Engineer: The target is diphthamide biosynthesis protein 3, a small zinc-binding protein. What chemical problem does its surface pose for an antibody?

Analyst: A mixed one. Target Pro30, Pro32, Leu58 and Met59 offer greasy surface, and Tyr10 an aromatic ring. Close by lie acidic Asp11, basic Lys36 and loop backbone that wants hydrogen-bond partners. A binder must cover the grease without stranding the polar groups. Every structure and binding outcome we discuss is computed by a prediction model; none is measured.

Engineer: Here is the target, then the antibody we start from, each chain numbered sequentially.

Target: MSDDEGISIYDEVEIEDMTFDEAMGVYQFPCPCGDKFQITLEDLLDEQDIAVCPSCSLMIRVIFDLDDLPKPPTSGASGGQVPITA

Starting antibody: VH: EVQLVESGGGLVKPGGSLRLSCAASGFTFEDYSMSWVRQTPEKRLEWVATINNIGDITYFPDSVQGRFTISRDNAKNSLYLQMNSLRAEDTAVYYCARITFEKKSPTLDSWGQGTTVTVSS VL: DIVMTQTPLSLSVTPGQPASISCKSSQSLVHSNGNNALNWYLQKPGQSPQLLIYLASNRFSGVPDRFSGSGSGTDFTLKISRVEAEDVGVYYCLQTTNKNLTFGGGTKVEIK

Here is the predicted structure of the unmutated complex.
């Protein structure tokens, strides 16, 4: 559940304009502070849409369609884990 | 001491172009986002452009989107504003300003002295 | 855009007396960390704006303690406990909660 009542959103960003880091499992977008906004795929699948910059606490709303996200494979229970490192 | 010095202002006809520069010193320029803010003859302050520290993200208000471009050269400690298709309402004093995030949310903590742009027939 | 409304438009103050300036925003300025992204500036005659207050209530370096900021959410106040001649000029609020930075219209402070 995304809730911006009482909390301001710096920008709204389409998910196709974000970069997905497969090693960390996060979507990223450049922040004006020099760091990056981050949100995990797990959070997006849980219908969270706020990405926060860890350095300056600015927030963006990620615009996405839940049906367009990568989904964990249901037939691949062992394949449902995404290795972060080799 | 933080210093920001704007230059490149002048008189230009509507539809013309002008490039402003801002020379920065007294701080590590490449660590800071920068903005241009203008002050109209009516003394209103209007934000004009923002660029992040490495220059890969930029923001503009609708009033200048597509006409103005912001850029920086971190090797030269310089910030630029390219203004195209100038209109009478772009007449203003243009300030460059430093954005700090290192303690708090974004704020414009240092401003230059400004350079005047007059757009008139 | 977040609209910033300042009142009064001008203020004439007897030296040594307090002054109070209001800034209201059309939307909340609260960060996720509870801070308010509201800044106050003074532009003295013939000068560029200078930062006085950031995050609604923090005095910037070198700013005298007669300046104080307060407020939260959408309603903010700048107070000058004892106005001095050097305090004349135009005061502006600025919100920095989103990429579309917006200033209040300004409040001119004069000594009468």
């Amino acid at each position: 559940m995304s809730d911006d009542e009482g909390i301001s959103i710096y920008d709204e960003v389409e998910i196709e304009d974000m970069t997905f880091d497969e090693a960390m499992g996060v979507y990223q977008f450049p922040c004006p502070c020099g760091d990056k906004f981050q949100i995990t795929l797990e959070d997006l699948l849980d219908e969270q849409d706020i990405a926060v910059c860890p350095s300056c606490s600015l927030m963006i709303r990620v615009i996405f369609d839940l049906d367009d996200l990568p989904k964990p494979p249901t037939s691949g229970a062992s394949g449902g884990q995404v290795p972060i490192t080799a | 001491e933080v210093q920001l010095v704007e230059s490149g202002g002048g008189l230009v006809k509507p539809g013309g172009s002008l490039r402003l520069s801002c020379a920065a010193s007294g701080f590590t320029f490449e660590d800071y986002s920068m903005s241009w803010v203008r002050q109209t003859p009516e003394k209103r302050l209007e934000w004009v452009a923002t660029i992040n520290n490495i220059g890969d993200i930029t923001y503009f208000p609708d009033s200048v989107q597509g006409r103005f471009t912001i850029s920086r050269d971190n090797a030269k400690n310089s910030l630029y504003l390219q203004m195209n298709s100038l209109r009478a309402e772009d007449t203003a004093v243009y300030y460059c300003a430093r954005i700090t995030f290192e303690k708090k949310s974004p704020t414009l903590d240092s401003w230059g002295q400004g350079t005047t742009v007059t757009v008139s027939s | 855009d977040i609209v910033m409304t300042q009142t009064p438009l001008s203020l004439s103050v007897t030296p040594g007396q307090p002054a109070s300036i209001s800034c209201k925003s059309s939307q909340s300025l609260v960060h996720s960390n509870g801070n308010n992204a509201l800044n106050w500036y003074l532009q003295k005659p013939g000068q560029s704006p200078q930062l006085l207050i950031y995050l609604a209530s923090n005095r910037f370096s070198g700013v005298p303690d007669r300046f104080s900021g307060s407020g939260s959410g959408t309603d903010f106040t700048l107070k000058i406990s004892r106005v001095e001649a050097e305090d004349v000029g135009v005061y502006y609020c600025l919100q920095t909660t989103n990429k579309n930075l917006t200033f209040g219209g300004g409040t001119k402070v004069e000594i009468k």

Engineer: Start with the light chain: serine in place of L:Val30 in the first loop, and phenylalanine in place of L:Thr97 in the third. Does this mutant bind the target less well than the baseline?

Analyst: Yes, far less well, by prediction, so the baseline stays. In it, L:Val30 pairs backbone to backbone with target Ser8, and L:Thr97 rests against the same serine. The mutant gives no reliable pose. Phenylalanine is much bulkier than threonine and may not fit there, but the swaps came together, so neither can be blamed alone.

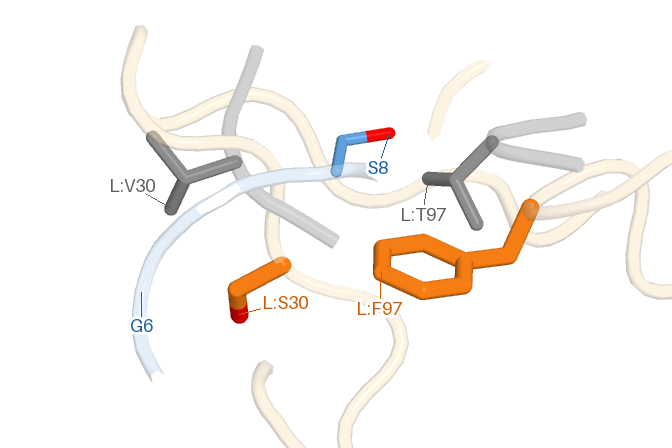
Close-up of serine in place of L:Val30 and phenylalanine in place of L:Thr97, with the old side chains gray, the new ones orange, and target Gly6 and Ser8 blue. Throughout, dashed lines are the polar contacts of just the one model drawn; only those that persist from model to model count as bonds in the text.

Engineer: Now four swaps: glycine in place of H:Ser33, methionine in place of H:Phe101, tyrosine in place of L:Ser28 and phenylalanine in place of L:Leu29. Would they strengthen the predicted grip?

Analyst: No, they are predicted to weaken it greatly, and the baseline is unchanged. H:Ser33 hydrogen-bonds to the backbone of target Pro32, and glycine has no side chain to do that. H:Phe101, in the third heavy loop, covers target Pro32, Cys33, Cys56 and Leu58. L:Ser28 bonds to the backbones of Gly6 and Ser8, while L:Leu29 only grazes Ser8. Losing the serine side chain may hurt, though four swaps at once leave the cause open.

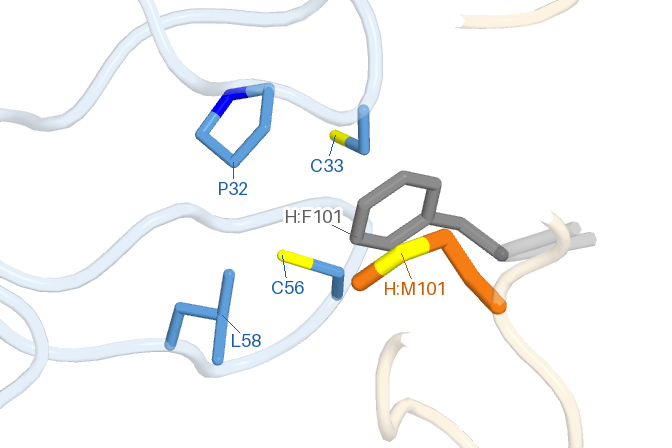
Close-up of methionine in place of H:Phe101, with target Pro32, Cys33, Cys56 and Leu58 drawn.

Engineer: Next, phenylalanine in place of H:Asn52 and tryptophan in place of H:Ile54, both in the second heavy loop, with leucine in place of L:Val30 and alanine in place of L:Thr96. Should I expect binding to stay intact, or change?

Analyst: Change, for the better, the model predicts; all four swaps enter the baseline. H:Asn52 touched only target Pro32, whereas H:Phe52 covers Tyr10, Pro30, Cys31 and Pro32. H:Trp54 reaches Pro30 and Lys36, where isoleucine had no steady contact. H:Lys104 also gains backbone bonds to Ser57. On the light chain, L:Leu30 loses the backbone pairing with Ser8, L:Ala96 gives up a faint touch on Tyr10, and L:Ser32 lets go of Met59. The added aromatic surface probably outweighs those losses.

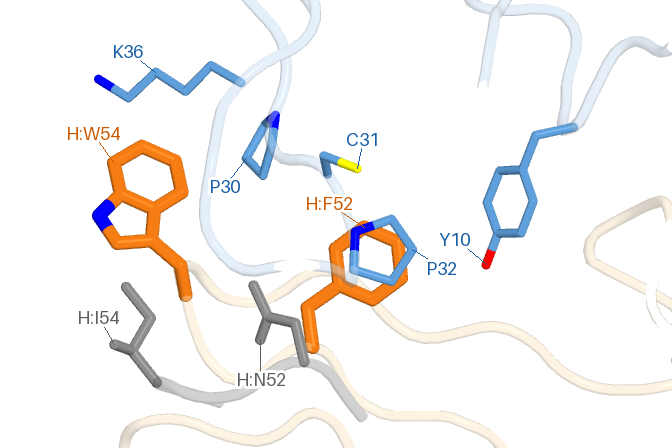
Close-up of phenylalanine in place of H:Asn52 and tryptophan in place of H:Ile54, with target Tyr10, Pro30, Cys31, Pro32 and Lys36 drawn.

Engineer: From that baseline, take alanine in place of H:Ser33 and lysine in place of H:Trp54. Does the pair weaken or strengthen predicted binding?

Analyst: It weakens it, by a wide margin, so neither is kept. H:Ser33 now packs against target Pro32 as well as bonding to its backbone; alanine cannot make that side-chain bond. Lysine at 54 would put a positive charge near target Lys36, a likely repulsion. The pair doesn't show which matters more.

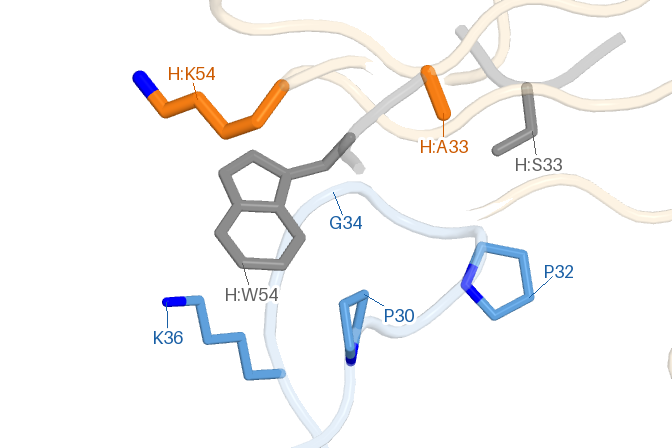
Close-up of alanine in place of H:Ser33 and lysine in place of H:Trp54, with target Pro30, Pro32, Gly34 and Lys36 drawn.

Engineer: Lysine in place of H:Trp54 again, now with aspartate in place of L:Asn98 in the third light loop. Does this mutant bind less well than the baseline?

Analyst: Yes, much less well, as modelled; the baseline holds. L:Asn98 lies against target Tyr10, close to acidic Asp11. Aspartate adds a negative charge in that neighborhood, while lysine again faces Lys36. Unfavorable charge is a plausible reason at both places, but the swaps aren't separated.

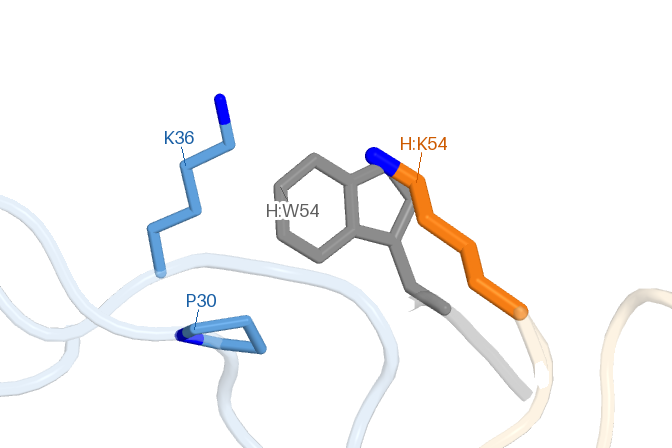
Close-up of lysine in place of H:Trp54, the mutant laid onto the earlier design's pose, with target Pro30 and Lys36 drawn.

Engineer: Try asparagine in place of H:Tyr59, tryptophan in place of H:Phe101, leucine in place of L:His31 and tryptophan in place of L:Thr97. Would that strengthen the grip?

Analyst: No, the predicted grip is far weaker, and nothing carries forward. H:Tyr59 packs on target Tyr10 and Asp11 and hydrogen-bonds to Asp11. H:Phe101 covers the Pro32 to Leu58 patch, L:His31 touches Ser8, and L:Thr97 only skims Ile9 and Tyr10. Tryptophan is larger than either residue it replaces, so crowding is possible, but four swaps can't be untangled.

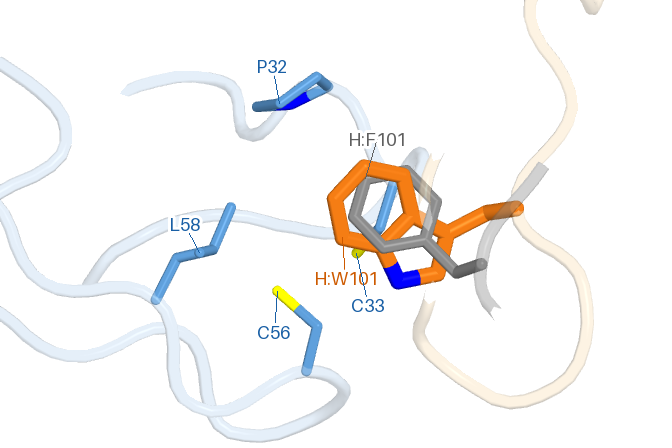
Close-up of tryptophan in place of H:Phe101, with target Pro32, Cys33, Cys56 and Leu58 drawn.

Engineer: What about leucine in place of H:Phe52 with lysine in place of H:Trp54? Does binding stay intact, or change?

Analyst: It changes for the worse, and strongly, in the prediction. The baseline keeps both aromatics. Leucine is greasy but has no ring to lay over target Tyr10 and the prolines, which may be part of the loss. Lysine at 54 fails in company once more, so its own share stays unknown.

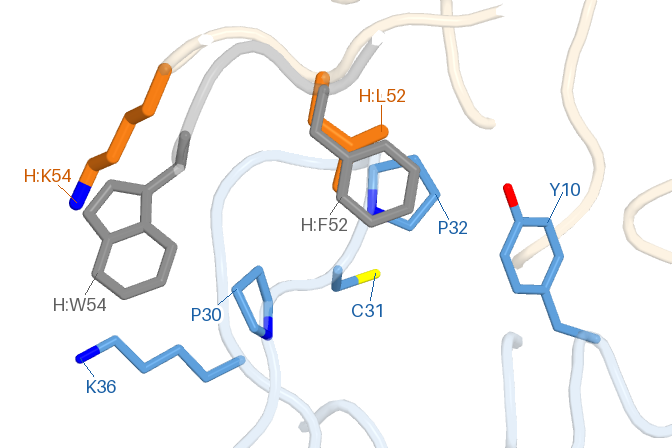
Close-up of leucine in place of H:Phe52 and lysine in place of H:Trp54, the mutant laid onto the earlier design's pose, with target Tyr10, Pro30, Cys31, Pro32 and Lys36 drawn.

Engineer: Asparagine in place of H:Ser33 and tyrosine in place of H:Phe101: does that weaken or strengthen binding?

Analyst: It weakens it severely, by prediction, and the baseline stands. Asparagine is polar, so polarity alone doesn't satisfy position 33; its larger size may be the trouble beside target Pro32. Tyrosine keeps the ring at 101 but brings a hydroxyl to a largely greasy patch. Either could be responsible.

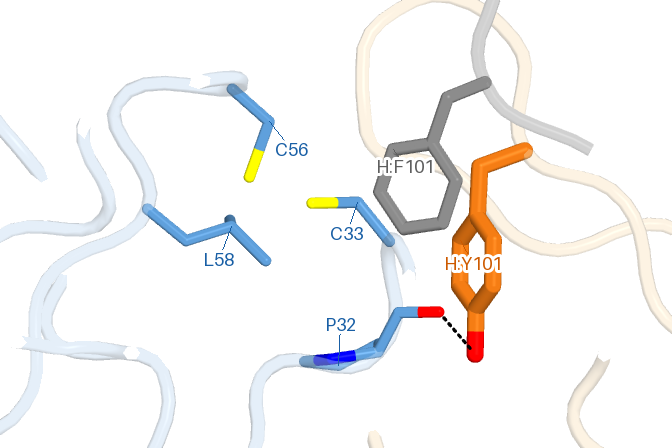
Close-up of tyrosine in place of H:Phe101, with target Pro32, Cys33, Cys56 and Leu58 drawn.

Engineer: Now lysine in place of H:Tyr59 and arginine in place of L:Lys99. Both put positive charge near target Asp11. Does the mutant bind less well?

Analyst: Yes, far less well, the model says, so both swaps are dropped. H:Tyr59 gives Asp11 a hydrogen bond and Tyr10 a ring to pack on; lysine loses the ring, which may matter. L:Lys99 pairs backbone to backbone with Tyr10 and packs on Asp11. Arginine keeps the charge, so charge doesn't explain any harm from that swap.

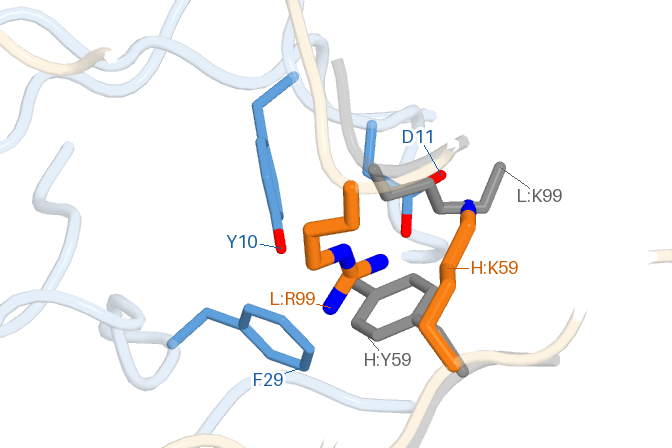
Close-up of lysine in place of H:Tyr59 and arginine in place of L:Lys99, the mutant laid onto the earlier design's pose, with target Tyr10, Asp11 and Phe29 drawn.

Engineer: Would methionine in place of H:Phe52, with tryptophan in place of L:Lys99, strengthen the grip?

Analyst: No, the predicted grip weakens drastically, and the baseline remains. Methionine, like leucine earlier, removes the ring that covers target Tyr10, Pro30, Cys31 and Pro32. Tryptophan removes the positive charge beside Asp11. Both losses are plausible causes, but they arrive together.

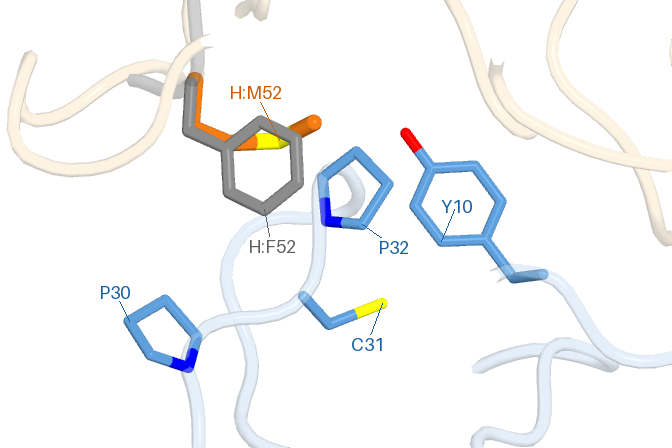
Close-up of methionine in place of H:Phe52, the mutant laid onto the earlier design's pose, with target Tyr10, Pro30, Cys31 and Pro32 drawn.

Engineer: Four heavy-chain swaps: asparagine in place of H:Ser33, leucine in place of H:Ile57, methionine in place of H:Tyr59 and glycine in place of H:Ser105. Intact, or changed?

Analyst: Changed for the worse, and by a lot, in the prediction; none is kept. H:Ile57 packs on target Phe29 and Pro30, and H:Ser105 hydrogen-bonds to Ser57. Methionine at 59 can't replace tyrosine's ring or its bond to Asp11, a likely cost, though the other three swaps may contribute.

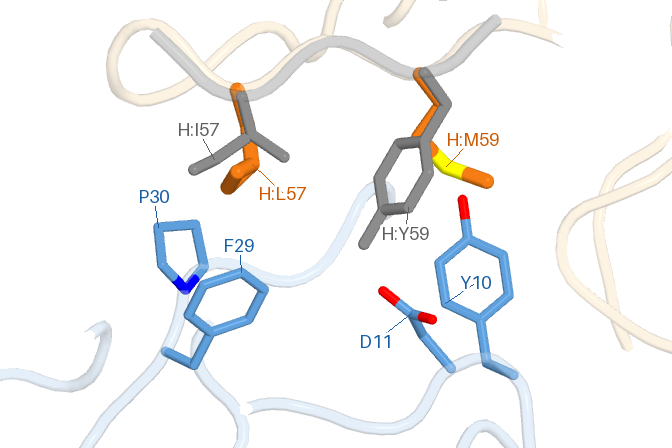
Close-up of leucine in place of H:Ile57 and methionine in place of H:Tyr59, the mutant laid onto the earlier design's pose, with target Tyr10, Asp11, Phe29 and Pro30 drawn.

Engineer: Consider valine in place of H:Ile57, and valine in place of L:Leu30, returning that position to its starting residue. Weaker or stronger?

Analyst: Stronger, by prediction, and both swaps join the baseline. H:Val57 is slightly smaller yet still packs on target Phe29 and Pro30. L:Val30 lightly touches Gly6 and Ser8, where leucine touched only Ser8. H:Asp56 gains Pro30, while H:Trp54 loses both Pro30 and Lys36. These contacts don't clearly explain the gain, but they suggest that tryptophan's contacts aren't essential.

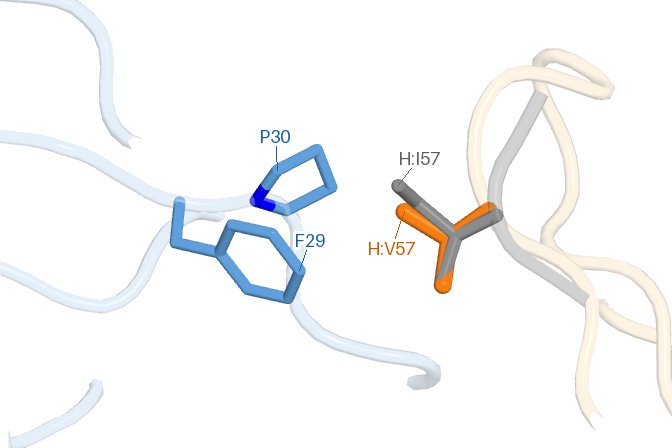
Close-up of valine in place of H:Ile57, with target Phe29 and Pro30 drawn.

Engineer: In the first light loop, put aspartate in place of L:His31 and isoleucine in place of L:Ser32. Does this mutant bind less well than the baseline?

Analyst: No, it is predicted to bind better, and both swaps are carried forward. L:Asp31 still packs on target Ser57, as histidine did. L:Ser32 merely grazed Ile7 and Met59, whereas L:Ile32 packs on Ser57 and Met59. L:Thr97 also gains a hydrogen bond to Ser8. Greasy isoleucine against Met59 is a reasonable source of the gain, though aspartate's share isn't isolated.

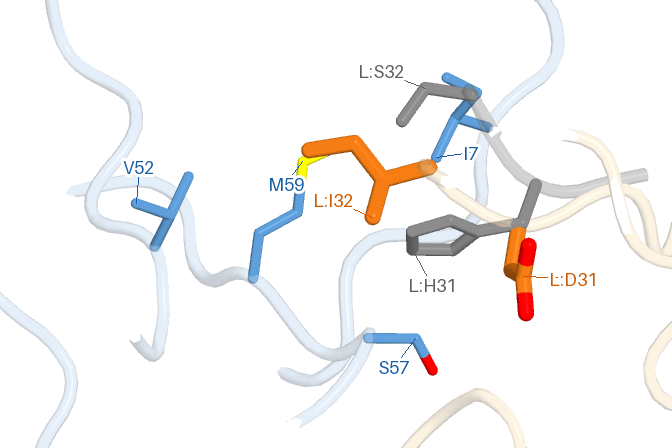
Close-up of aspartate in place of L:His31 and isoleucine in place of L:Ser32, the old binder laid onto the new pose, with target Ile7, Val52, Ser57 and Met59 drawn.

Engineer: Would serine in place of L:Thr97 and methionine in place of L:Asn98 strengthen the grip?

Analyst: No, predicted binding stays roughly where it was, so the baseline is retained. L:Ser97 trades the bond to target Ser8 for light touches, and L:Met98 swaps firm packing on Tyr10 for similarly light ones. Meanwhile H:Trp54 regains Pro30, bonds to the backbone of Cys31 and packs on Gly34, as H:Asp56 leaves Pro30. Gains and losses may roughly cancel.

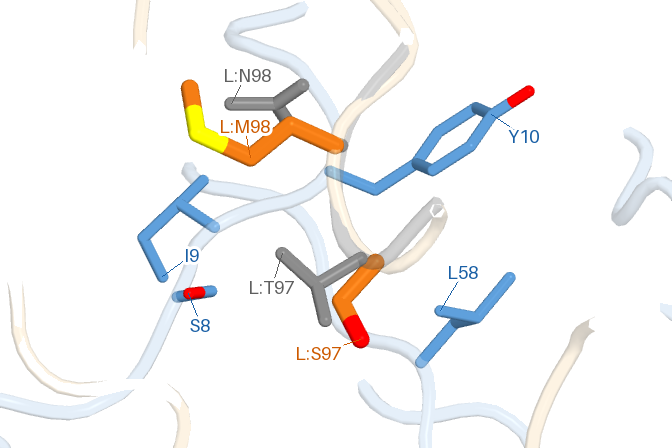
Close-up of serine in place of L:Thr97 and methionine in place of L:Asn98, with target Ser8, Ile9, Tyr10 and Leu58 drawn.

Engineer: Leucine in place of H:Asp56, H:Ser105 and L:Val30, plus phenylalanine in place of L:Asn98. Does binding stay intact, or change?

Analyst: It changes for the worse, with a large predicted loss, and the baseline stays. H:Asp56 packs on target Pro30, H:Ser105 and L:Val30 make only light contacts, and L:Asn98 packs on Tyr10. Three leucines and a phenylalanine add much greasy bulk, which may fit poorly. Leucine at L:30 was tolerated in an earlier baseline, so it is not an obvious culprit.

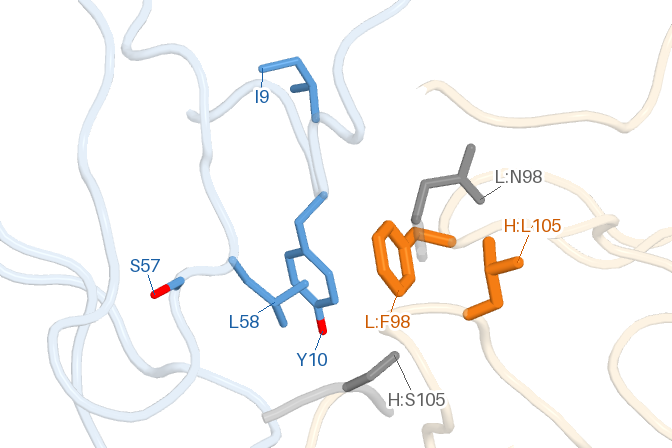
Close-up of leucine in place of H:Ser105 and phenylalanine in place of L:Asn98, with target Ile9, Tyr10, Ser57 and Leu58 drawn.

Engineer: Which design is best overall?

Analyst: The mutant that brought in L:Asp31 and L:Ile32. It also carries H:Phe52, H:Trp54, H:Val57 and L:Ala96, and is predicted to bind far better than the start.

Best design: VH: EVQLVESGGGLVKPGGSLRLSCAASGFTFEDYSMSWVRQTPEKRLEWVATIFNWGDVTYFPDSVQGRFTISRDNAKNSLYLQMNSLRAEDTAVYYCARITFEKKSPTLDSWGQGTTVTVSS VL: DIVMTQTPLSLSVTPGQPASISCKSSQSLVDINGNNALNWYLQKPGQSPQLLIYLASNRFSGVPDRFSGSGSGTDFTLKISRVEAEDVGVYYCLQATNKNLTFGGGTKVEIK

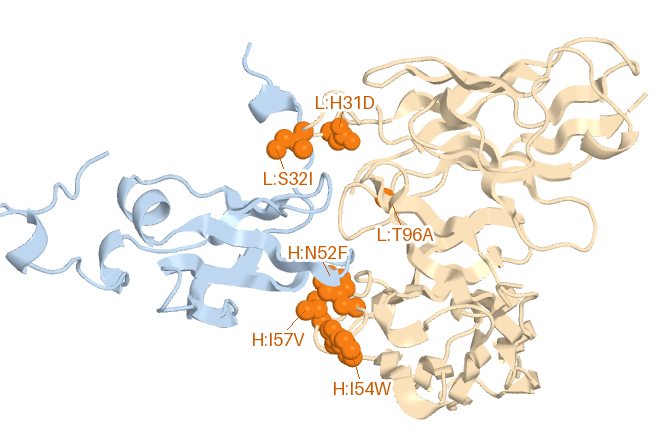
The whole final complex, with the target pale blue, the binder pale orange, and side chains that differ from the start shown as orange spheres.

Engineer: So what does this target want from a binder?

Analyst: The predictions favor aromatic rings at H:52, H:59 and H:101. Phenylalanine at 52 covers target Tyr10 and the prolines, and tyrosine at 59 also bonds to Asp11. At 101 phenylalanine looks best, since methionine, tryptophan and tyrosine all sit in failed mutants. They favor small, polar serine at H:33, compact valine at H:57, and greasy isoleucine at L:32 against Met59. L:Lys99 pairs with Tyr10's backbone and forms a salt bridge with Asp11, so lysine is the choice to keep.

Engineer: And what should I avoid?

Analyst: Large aromatics at L:97, where serine is tolerated; aspartate or phenylalanine at L:98, where methionine is tolerated; and lysine at H:54 near target Lys36. Each of those failures came with other swaps, so treat them as cautions. Testing the swaps singly would show which ones matter.